# Mutating a nanobody against a GyrI-like domain

The nanobody covered a β-strand rich in histidine and aromatic residues, an adjoining loop and nearby helical glutamates. This surface belonged to a GyrI-like small molecule binding domain-containing protein from the Terrabacteria group.

Target sequence: MEFLTIEEGLCVQCMHIGPFDDEPGTIARMDQYLLENGYENDFSKERFHHEIYLSDARRVAPEKWRTVIRHPIK

Starting nanobody: DVQLVESGGGLVQPGGSLRLSCAASGFTFSSYTMGWFRQAPGKEREFIGAINRSGTSRWYAYSEKGRFTISRDNSKNTLYLQMNSLRPEDTAVYYCAADDGEDPRFGFYAYWGQGTLVTVSS

Predicted structure:
Amino acid sequence: MEFLTIEEGLCVQCMHIGPFDDEPGTIARMDQYLLENGYENDFSKERFHHEIYLSDARRVAPEKWRTVIRHPIK
Amino acid sequence: DVQLVESGGGLVQPGGSLRLSCAASGFTFSSYTMGWFRQAPGKEREFIGAINRSGTSRWYAYSEKGRFTISRDNSKNTLYLQMNSLRPEDTAVYYCAADDGEDPRFGFYAYWGQGTLVTVSS
Repeated sequence: MEFLTIEEGLCVQCMHIGPFDDEPGTIARMDQYLLENGYENDFSKERFHHEIYLSDARRVAPEKWRTVIRHPIK
Repeated sequence: DVQLVESGGGLVQPGGSLRLSCAASGFTFSSYTMGWFRQAPGKEREFIGAINRSGTSRWYAYSEKGRFTISRDNSKNTLYLQMNSLRPEDTAVYYCAADDGEDPRFGFYAYWGQGTLVTVSS
């Protein structure tokens, strides 16, 4: 086990289940959450769209893939 | 001696696709985080995205999300950039770069390739 300290600032994240082409739907839900709670996206040249791939594509069918999508917010 | 060699650049029509490769040698590729950058003539170098050592975390400049995909194959010491739906403004020299930290977003990229030219034009 290795400890790593990462300072990402405030973010929103959501688990996306399914093929990558369906991510726009998940992103729309994340954006709606921001609107309803008074946050804004904070993309810049130092704050990015981040994906964390939790599924082994060799073993898992695309409709069951699990990907964390994380967006910077302010 | 560390080497990063980009390949796969060329002339492509708008709407087309290209896959760039970055072949690495002279270091333990799987211990490095990697980034893709580009520089159009007369512009500052622009961050495209980055990938951690295992490939499980990938970061993209938001303007490029959905068109570009970064991947790596540690068994072949190779980093990839799949570019789809190419536009004339994607015309640039594309560079790969290596950083020995855990988080390539804040890395000091000590090693750089010489670049491969991508031209998007009819």

All structures were predicted, and each mutation's effect was judged from the computed interface rather than measured. Numbering runs sequentially along each chain, not by an antibody scheme.

At the start, the binder's CDR2 and following framework lay along the target strand, with backbone hydrogen bonds from Thr56, Arg58 and Tyr60 to target Tyr53, Glu51 and His49, respectively. Each variant was made from the parent, the best design up to that point.

## 1. R58Y

R58Y, in CDR2, ranked lower than the starting design. Arg58 had bonded to the backbone of target Glu51 and rested against target Tyr53. Tyrosine could in principle do both, so the lost charge or flexibility may have mattered, but the variant could not be placed reliably.

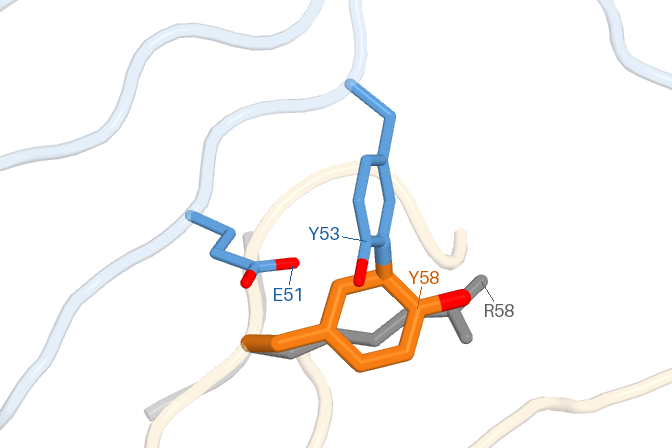
R58Y beside target Glu51 and Tyr53, with the old side chain gray, the new one orange and target residues blue. Each close-up shows one of several predicted models, with close polar atoms joined by dashes; the discussion ignores those that don't recur across predictions.

## 2. S57W

With S57W, in CDR2, the modelled interface deteriorated. The small serine had sat against target His50 and hydrogen-bonded to it. A bulky indole may not fit so near the paired strands, although no dependable pose emerged to show this.

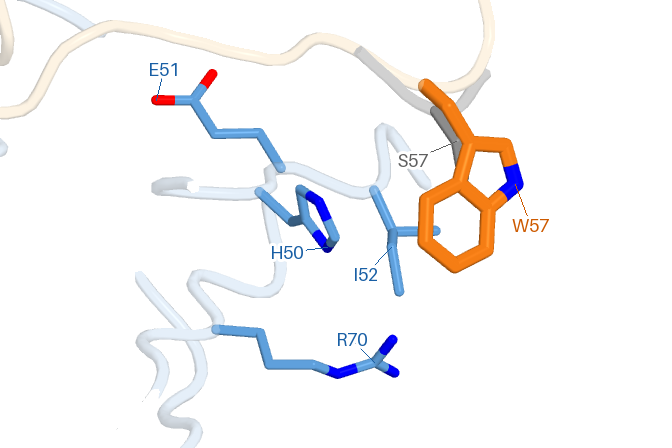
S57W with target His50, Glu51, Ile52 and Arg70.

## 3. R58K, D100E, R105K

R58K in CDR2, with D100E and R105K in CDR3, left the ranking essentially unchanged, and the parent was kept. Binder Arg105 had formed a salt bridge with target Glu8 and leaned on Phe48, while binder Asp100 had no stable partner. Every mutation preserved charge, which may explain the tolerance, though the new contacts were uncertain.

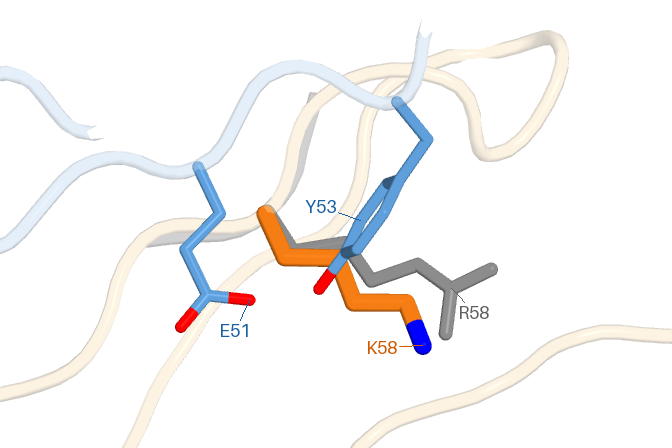
R58K near target Glu51 and Tyr53.

## 4. W59S, E102R, R105H

W59S in CDR2, combined with E102R and R105H in CDR3, was predicted to weaken binding. Trp59 had lain against target Phe48 and His50, hydrogen-bonding to the latter, whereas binder Glu102 had no regular contact. The pose was unresolved; losing the indole or the Arg105 salt bridge could have contributed.

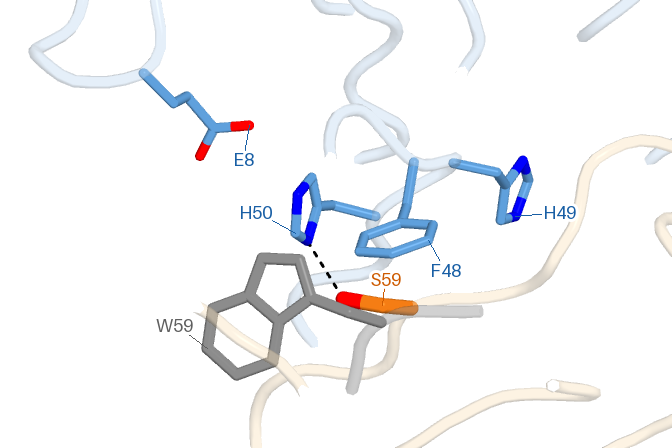
W59S with target Glu8, Phe48, His49 and His50.

## 5. D103I

The CDR3 mutation D103I ranked lower. Asp103 had no consistent contact with the target and the variant had no trustworthy placement, so contacts did not explain the result.

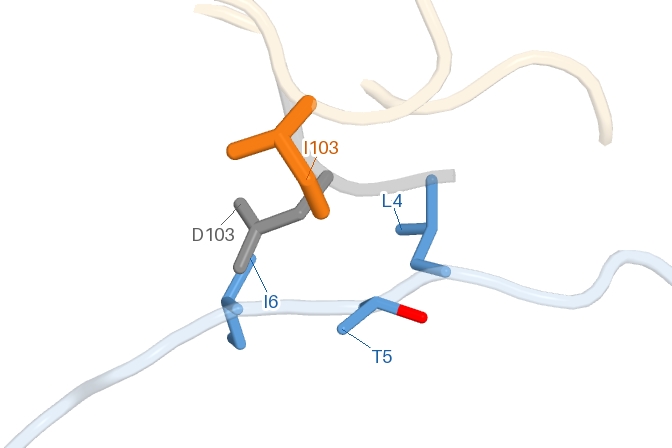
D103I near target Leu4, Thr5 and Ile6.

## 6. R58K, D100Y, D103E

R58K, D100Y and D103E together made the modelled interface deteriorate, and the pose was uncertain. Of the replaced residues, only Arg58 had steadily engaged the target. Because Lys58 had appeared in the neutral variant 3, the CDR3 mutations were plausible causes, but neither was isolated.

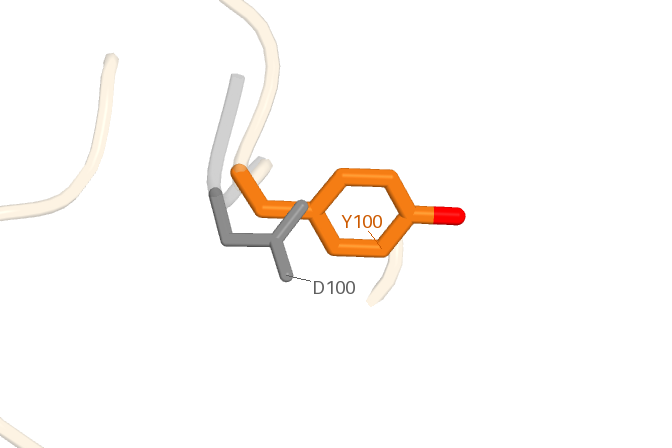
D100Y on superposed designs, with no target residue near enough to draw.

## 7. T56S, S57N, R105K

T56S, S57N and R105K ranked higher, and this variant became the parent. Ser56 retained the backbone bond to target Tyr53. Asn57 kept serine's interactions with target His50 and also reached Leu4 and Ile52, while binder Lys105 gave up arginine's contacts with target Glu8 and Phe48. The longer polar side chain at 57 may have offset that loss, though the gain belonged to the whole set.

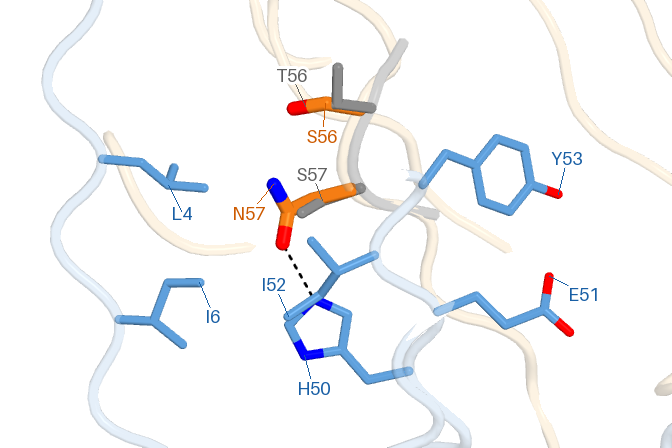
S57N and T56S with target Leu4, Ile6, His50, Glu51, Ile52 and Tyr53.

## 8. N52H, S56I, E102Y

N52H and S56I in CDR2, plus E102Y in CDR3, were predicted to weaken binding. In the parent, Asn52 hydrogen-bonded to target Glu2, Ser56 paired with target Tyr53, and Glu102 grazed target Leu4 and Thr5. Larger side chains may have crowded these sites, but their positions could not be established.

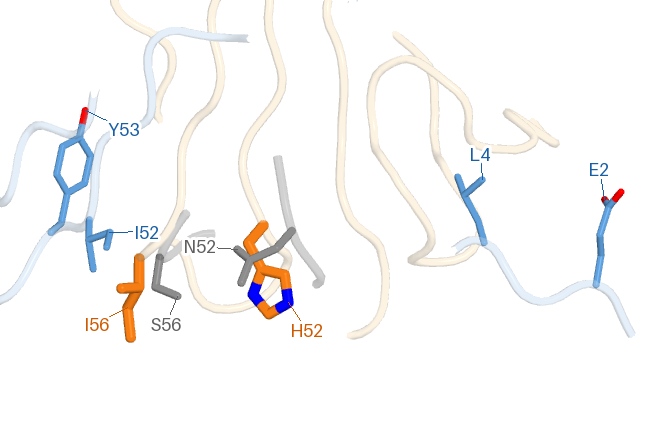
S56I and N52H with target Glu2, Leu4, Ile52 and Tyr53.

## 9. S54T, N57V, W59G

The CDR2 set S54T, N57V and W59G ranked far lower. The parent had hydrogen bonds from Ser54 to target Glu2, Asn57 to target His50, and Trp59 to target Glu8 and His50. No credible pose remained. Valine and glycine lack polar side chains, and glycine leaves nothing to cover target Phe48, which may account for the drop.

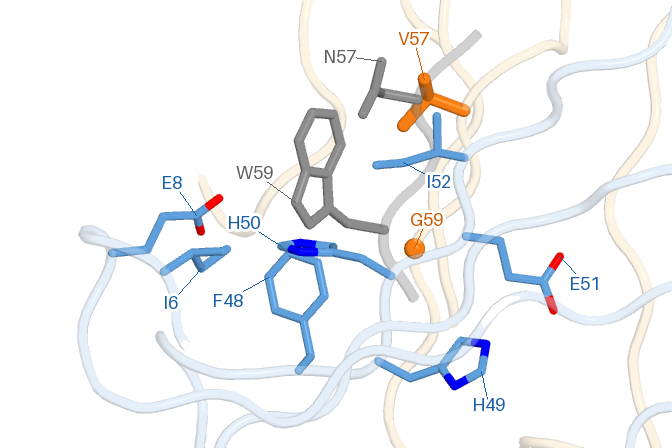
W59G and N57V among target Ile6, Glu8 and Phe48 through Ile52.

## 10. T33L, G55R, R58K

With T33L in CDR1 and G55R and R58K in CDR2, the modelled interface improved greatly, and all were carried forward. Local contacts hardly changed: position 33 had no steady partner, 55 still brushed target Tyr53, and Lys58 met target Glu51 and Tyr53 as arginine had.

Elsewhere, binder Tyr62 gained contact with target His49, and binder Pro104 with target Phe48. The nanobody may have seated more closely, and added positive charge may suit this acidic surface, but no single mutation could be credited.

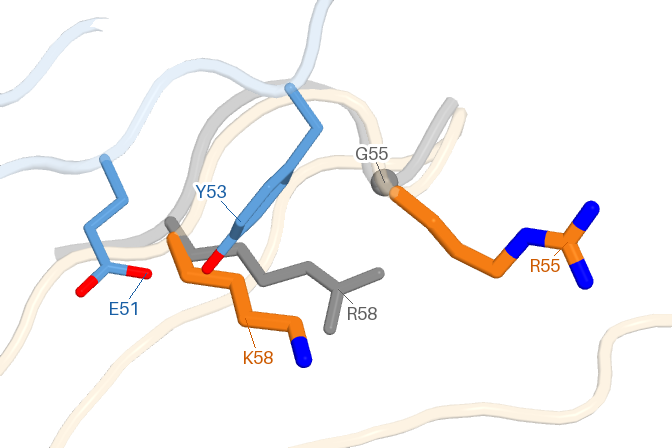
R58K and G55R beside target Glu51 and Tyr53.

## 11. R55W, S56T, K58E

R55W, S56T and K58E were predicted to weaken binding sharply. All replaced CDR2 residues that had met target Tyr53, Arg55 only lightly. The new arrangement was unclear, but removing positive charge and putting a carboxylate near target Glu51 could have caused repulsion.

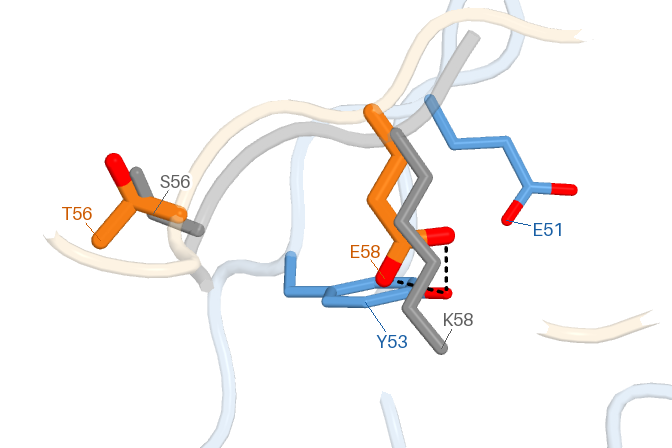
K58E and S56T beside target Glu51 and Tyr53.

## 12. R55K, N57V, K58G

The variant carrying R55K, N57V and K58G ranked far lower and lacked a reliable pose. Asn57 had hydrogen-bonded to target His50 and lain against Ile52, and valine cannot supply that side-chain bond. Glycine at 58 removed the side chain resting on target Tyr53 and may have loosened the strand.

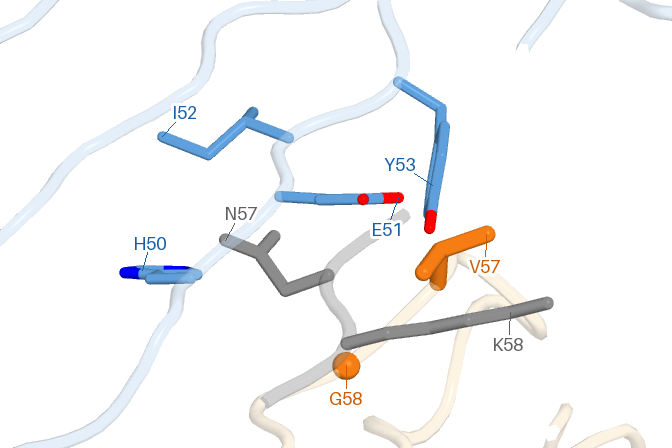
N57V and K58G on superposed designs, with target His50 through Tyr53.

## 13. R53P, R55G, N57S, K58R

Under R53P, R55G, N57S and K58R, the modelled interface deteriorated severely. The last three restored starting residues facing target His50 through Tyr53, undoing parts of both earlier gains. Binder Arg53 had no stable contact, but proline might have distorted CDR2. With the placement uncertain, these explanations could not be separated.

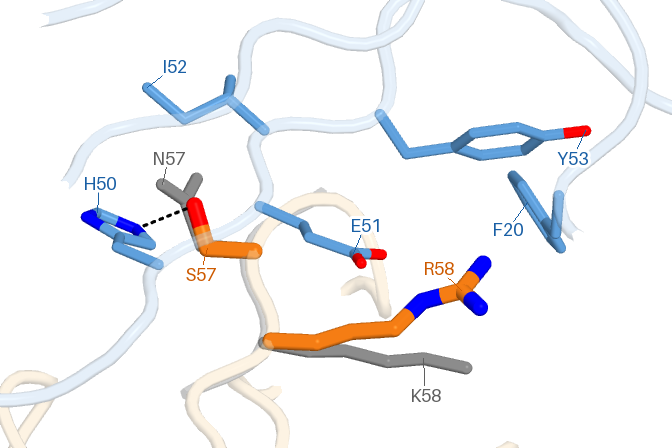
K58R and N57S with target Phe20 and His50 through Tyr53.

## 14. S56R, N57D, K58G

S56R, N57D and K58G ranked far below the parent. They rewrote the CDR2 stretch paired with target Glu51 and Tyr53, and no convincing complex resulted. An acid at 57 near this already acidic surface and a flexible glycine at 58 were both possible liabilities.

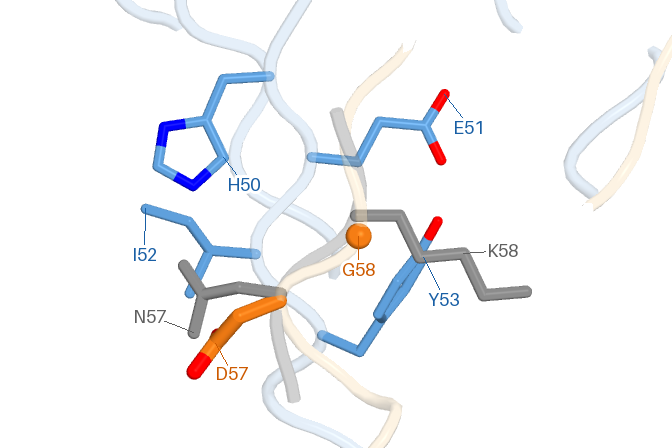
N57D and K58G on superposed designs, with target His50 through Tyr53.

## 15. G107D

G107D, in CDR3, was predicted to strengthen binding and entered the parent. Neither glycine nor aspartate touched the target consistently, so direct contacts offered no explanation. Replacing glycine may have restricted the loop to a more suitable shape.

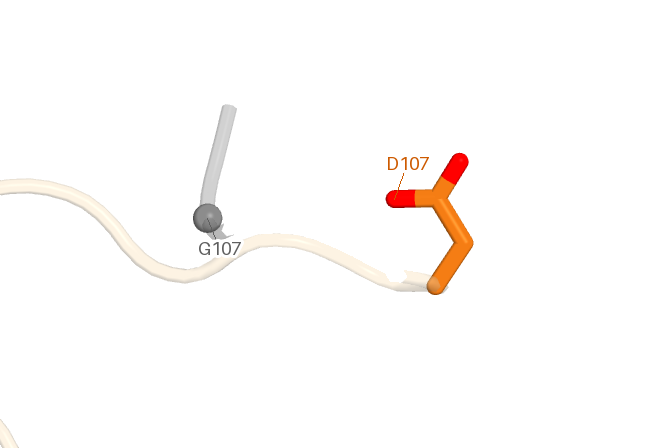
G107D on superposed designs, with no target residue within drawing range.

## 16. R53G, D99Q, D103N, F106V

R53G in CDR2, with D99Q, D103N and F106V in CDR3, ranked higher and was adopted. Asp103 had sat near the like-charged target Glu7, so neutral asparagine may have relieved repulsion. Val106 lost phenylalanine's contact with target Glu46, which binder Lys105 now met, although binder Asp107 also came near that acid. Positions 53 and 99 had no steady contacts before or after, and individual contributions remained unknown.

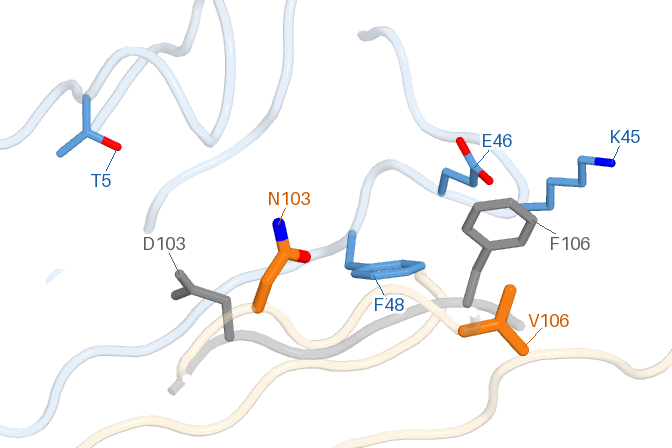
F106V and D103N with target Thr5, Lys45, Glu46 and Phe48.

## 17. R55K, W59N, K105R

After R55K, W59N and K105R, the modelled interface deteriorated greatly, leaving no well-defined pose. The mutations at 55, near target Tyr53, and 105, against target Glu46, conserved charge. The likeliest cause was therefore losing the Trp59 ring over target Phe48 and His50, though this was not tested alone.

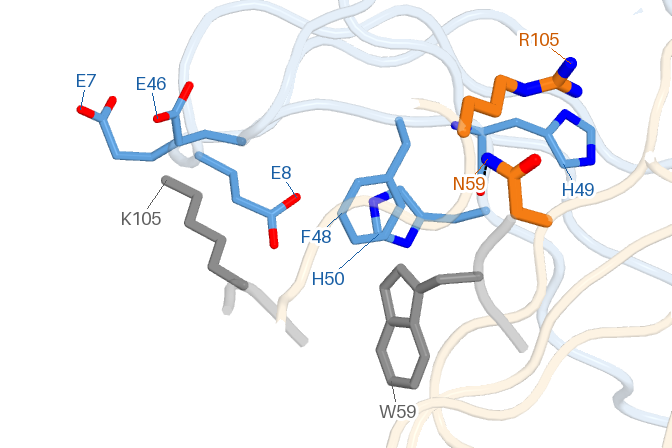
W59N and K105R with target Glu7, Glu8, Glu46 and Phe48 through His50.

## 18. R55Y, K58R, P104Y

R55Y, K58R and P104Y ranked lower, and the parent stood. Positions 55 and 58 kept their contacts. Tyr104 traded proline's contact with target Phe48 for one with Thr5 and a backbone bond to Glu7.

Binder Ser54 and Trp59 gained hydrogen bonds to target Glu2 and Glu8, respectively, and binder Val106 reached target Phe48. However, Trp59 left Phe48, and binder Lys105 left target Glu46. The new contacts apparently did not make up for those lost, or perhaps for the reduced positive charge.

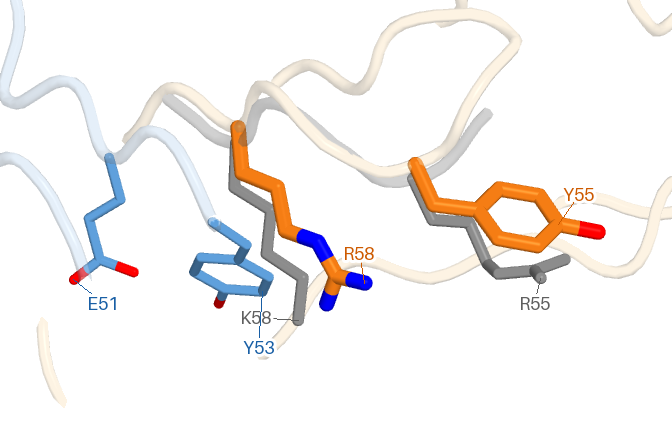
K58R and R55Y beside target Glu51 and Tyr53.

## The resulting design

Variant 16 was the best overall, ranking far above the start with a confidently predicted interface. It carried T33L, R53G, G55R, T56S, S57N, R58K, D99Q, D103N, R105K, F106V and G107D.

Final nanobody: DVQLVESGGGLVQPGGSLRLSCAASGFTFSSYLMGWFRQAPGKEREFIGAINGSRSNKWYAYSEKGRFTISRDNSKNTLYLQMNSLRPEDTAVYYCAAQDGENPKVDFYAYWGQGTLVTVSS

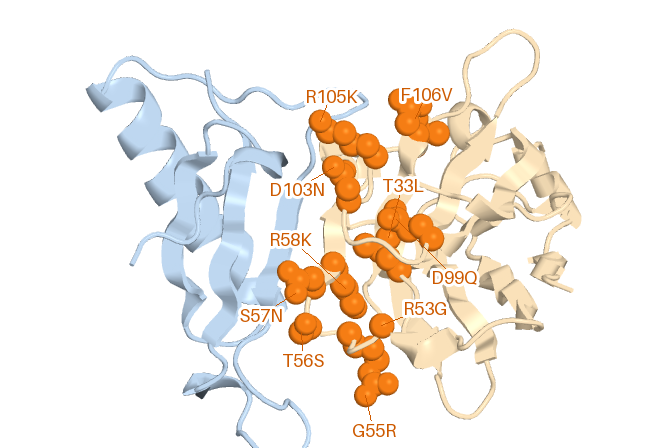
The final complex, with the target pale blue, the binder pale orange and side chains that differ from the start as orange spheres.

## What this target wants from a binder

The predictions favored strand pairing between binder positions 56, 58 and 60 and target Tyr53, Glu51 and His49. The preferred combination had a small serine at 56, a neutral amide at 57 for target His50 and Ile52, lysine at 58 along target Tyr53, and tryptophan at 59 across target Phe48 and His50. Most of these preferences came from grouped mutations.

Unmutated framework residues completed the modelled site. Aromatic Phe47 met target Phe48, and Tyr62 met target Phe43 and His49. Salt bridges joined binder Lys65 to target Glu23 and Glu51, and binder Glu44 to target Lys45. In CDR3, the favored loop set Pro104 against target Phe48 and Lys105 against target Glu46, with aspartate preferred to glycine at 107.

The predictions disfavored tryptophan at 57 and tyrosine at 58, as well as every combination that shrank Trp59, replaced Arg55, put a bulky residue at 56, or put glycine or glutamate at 58.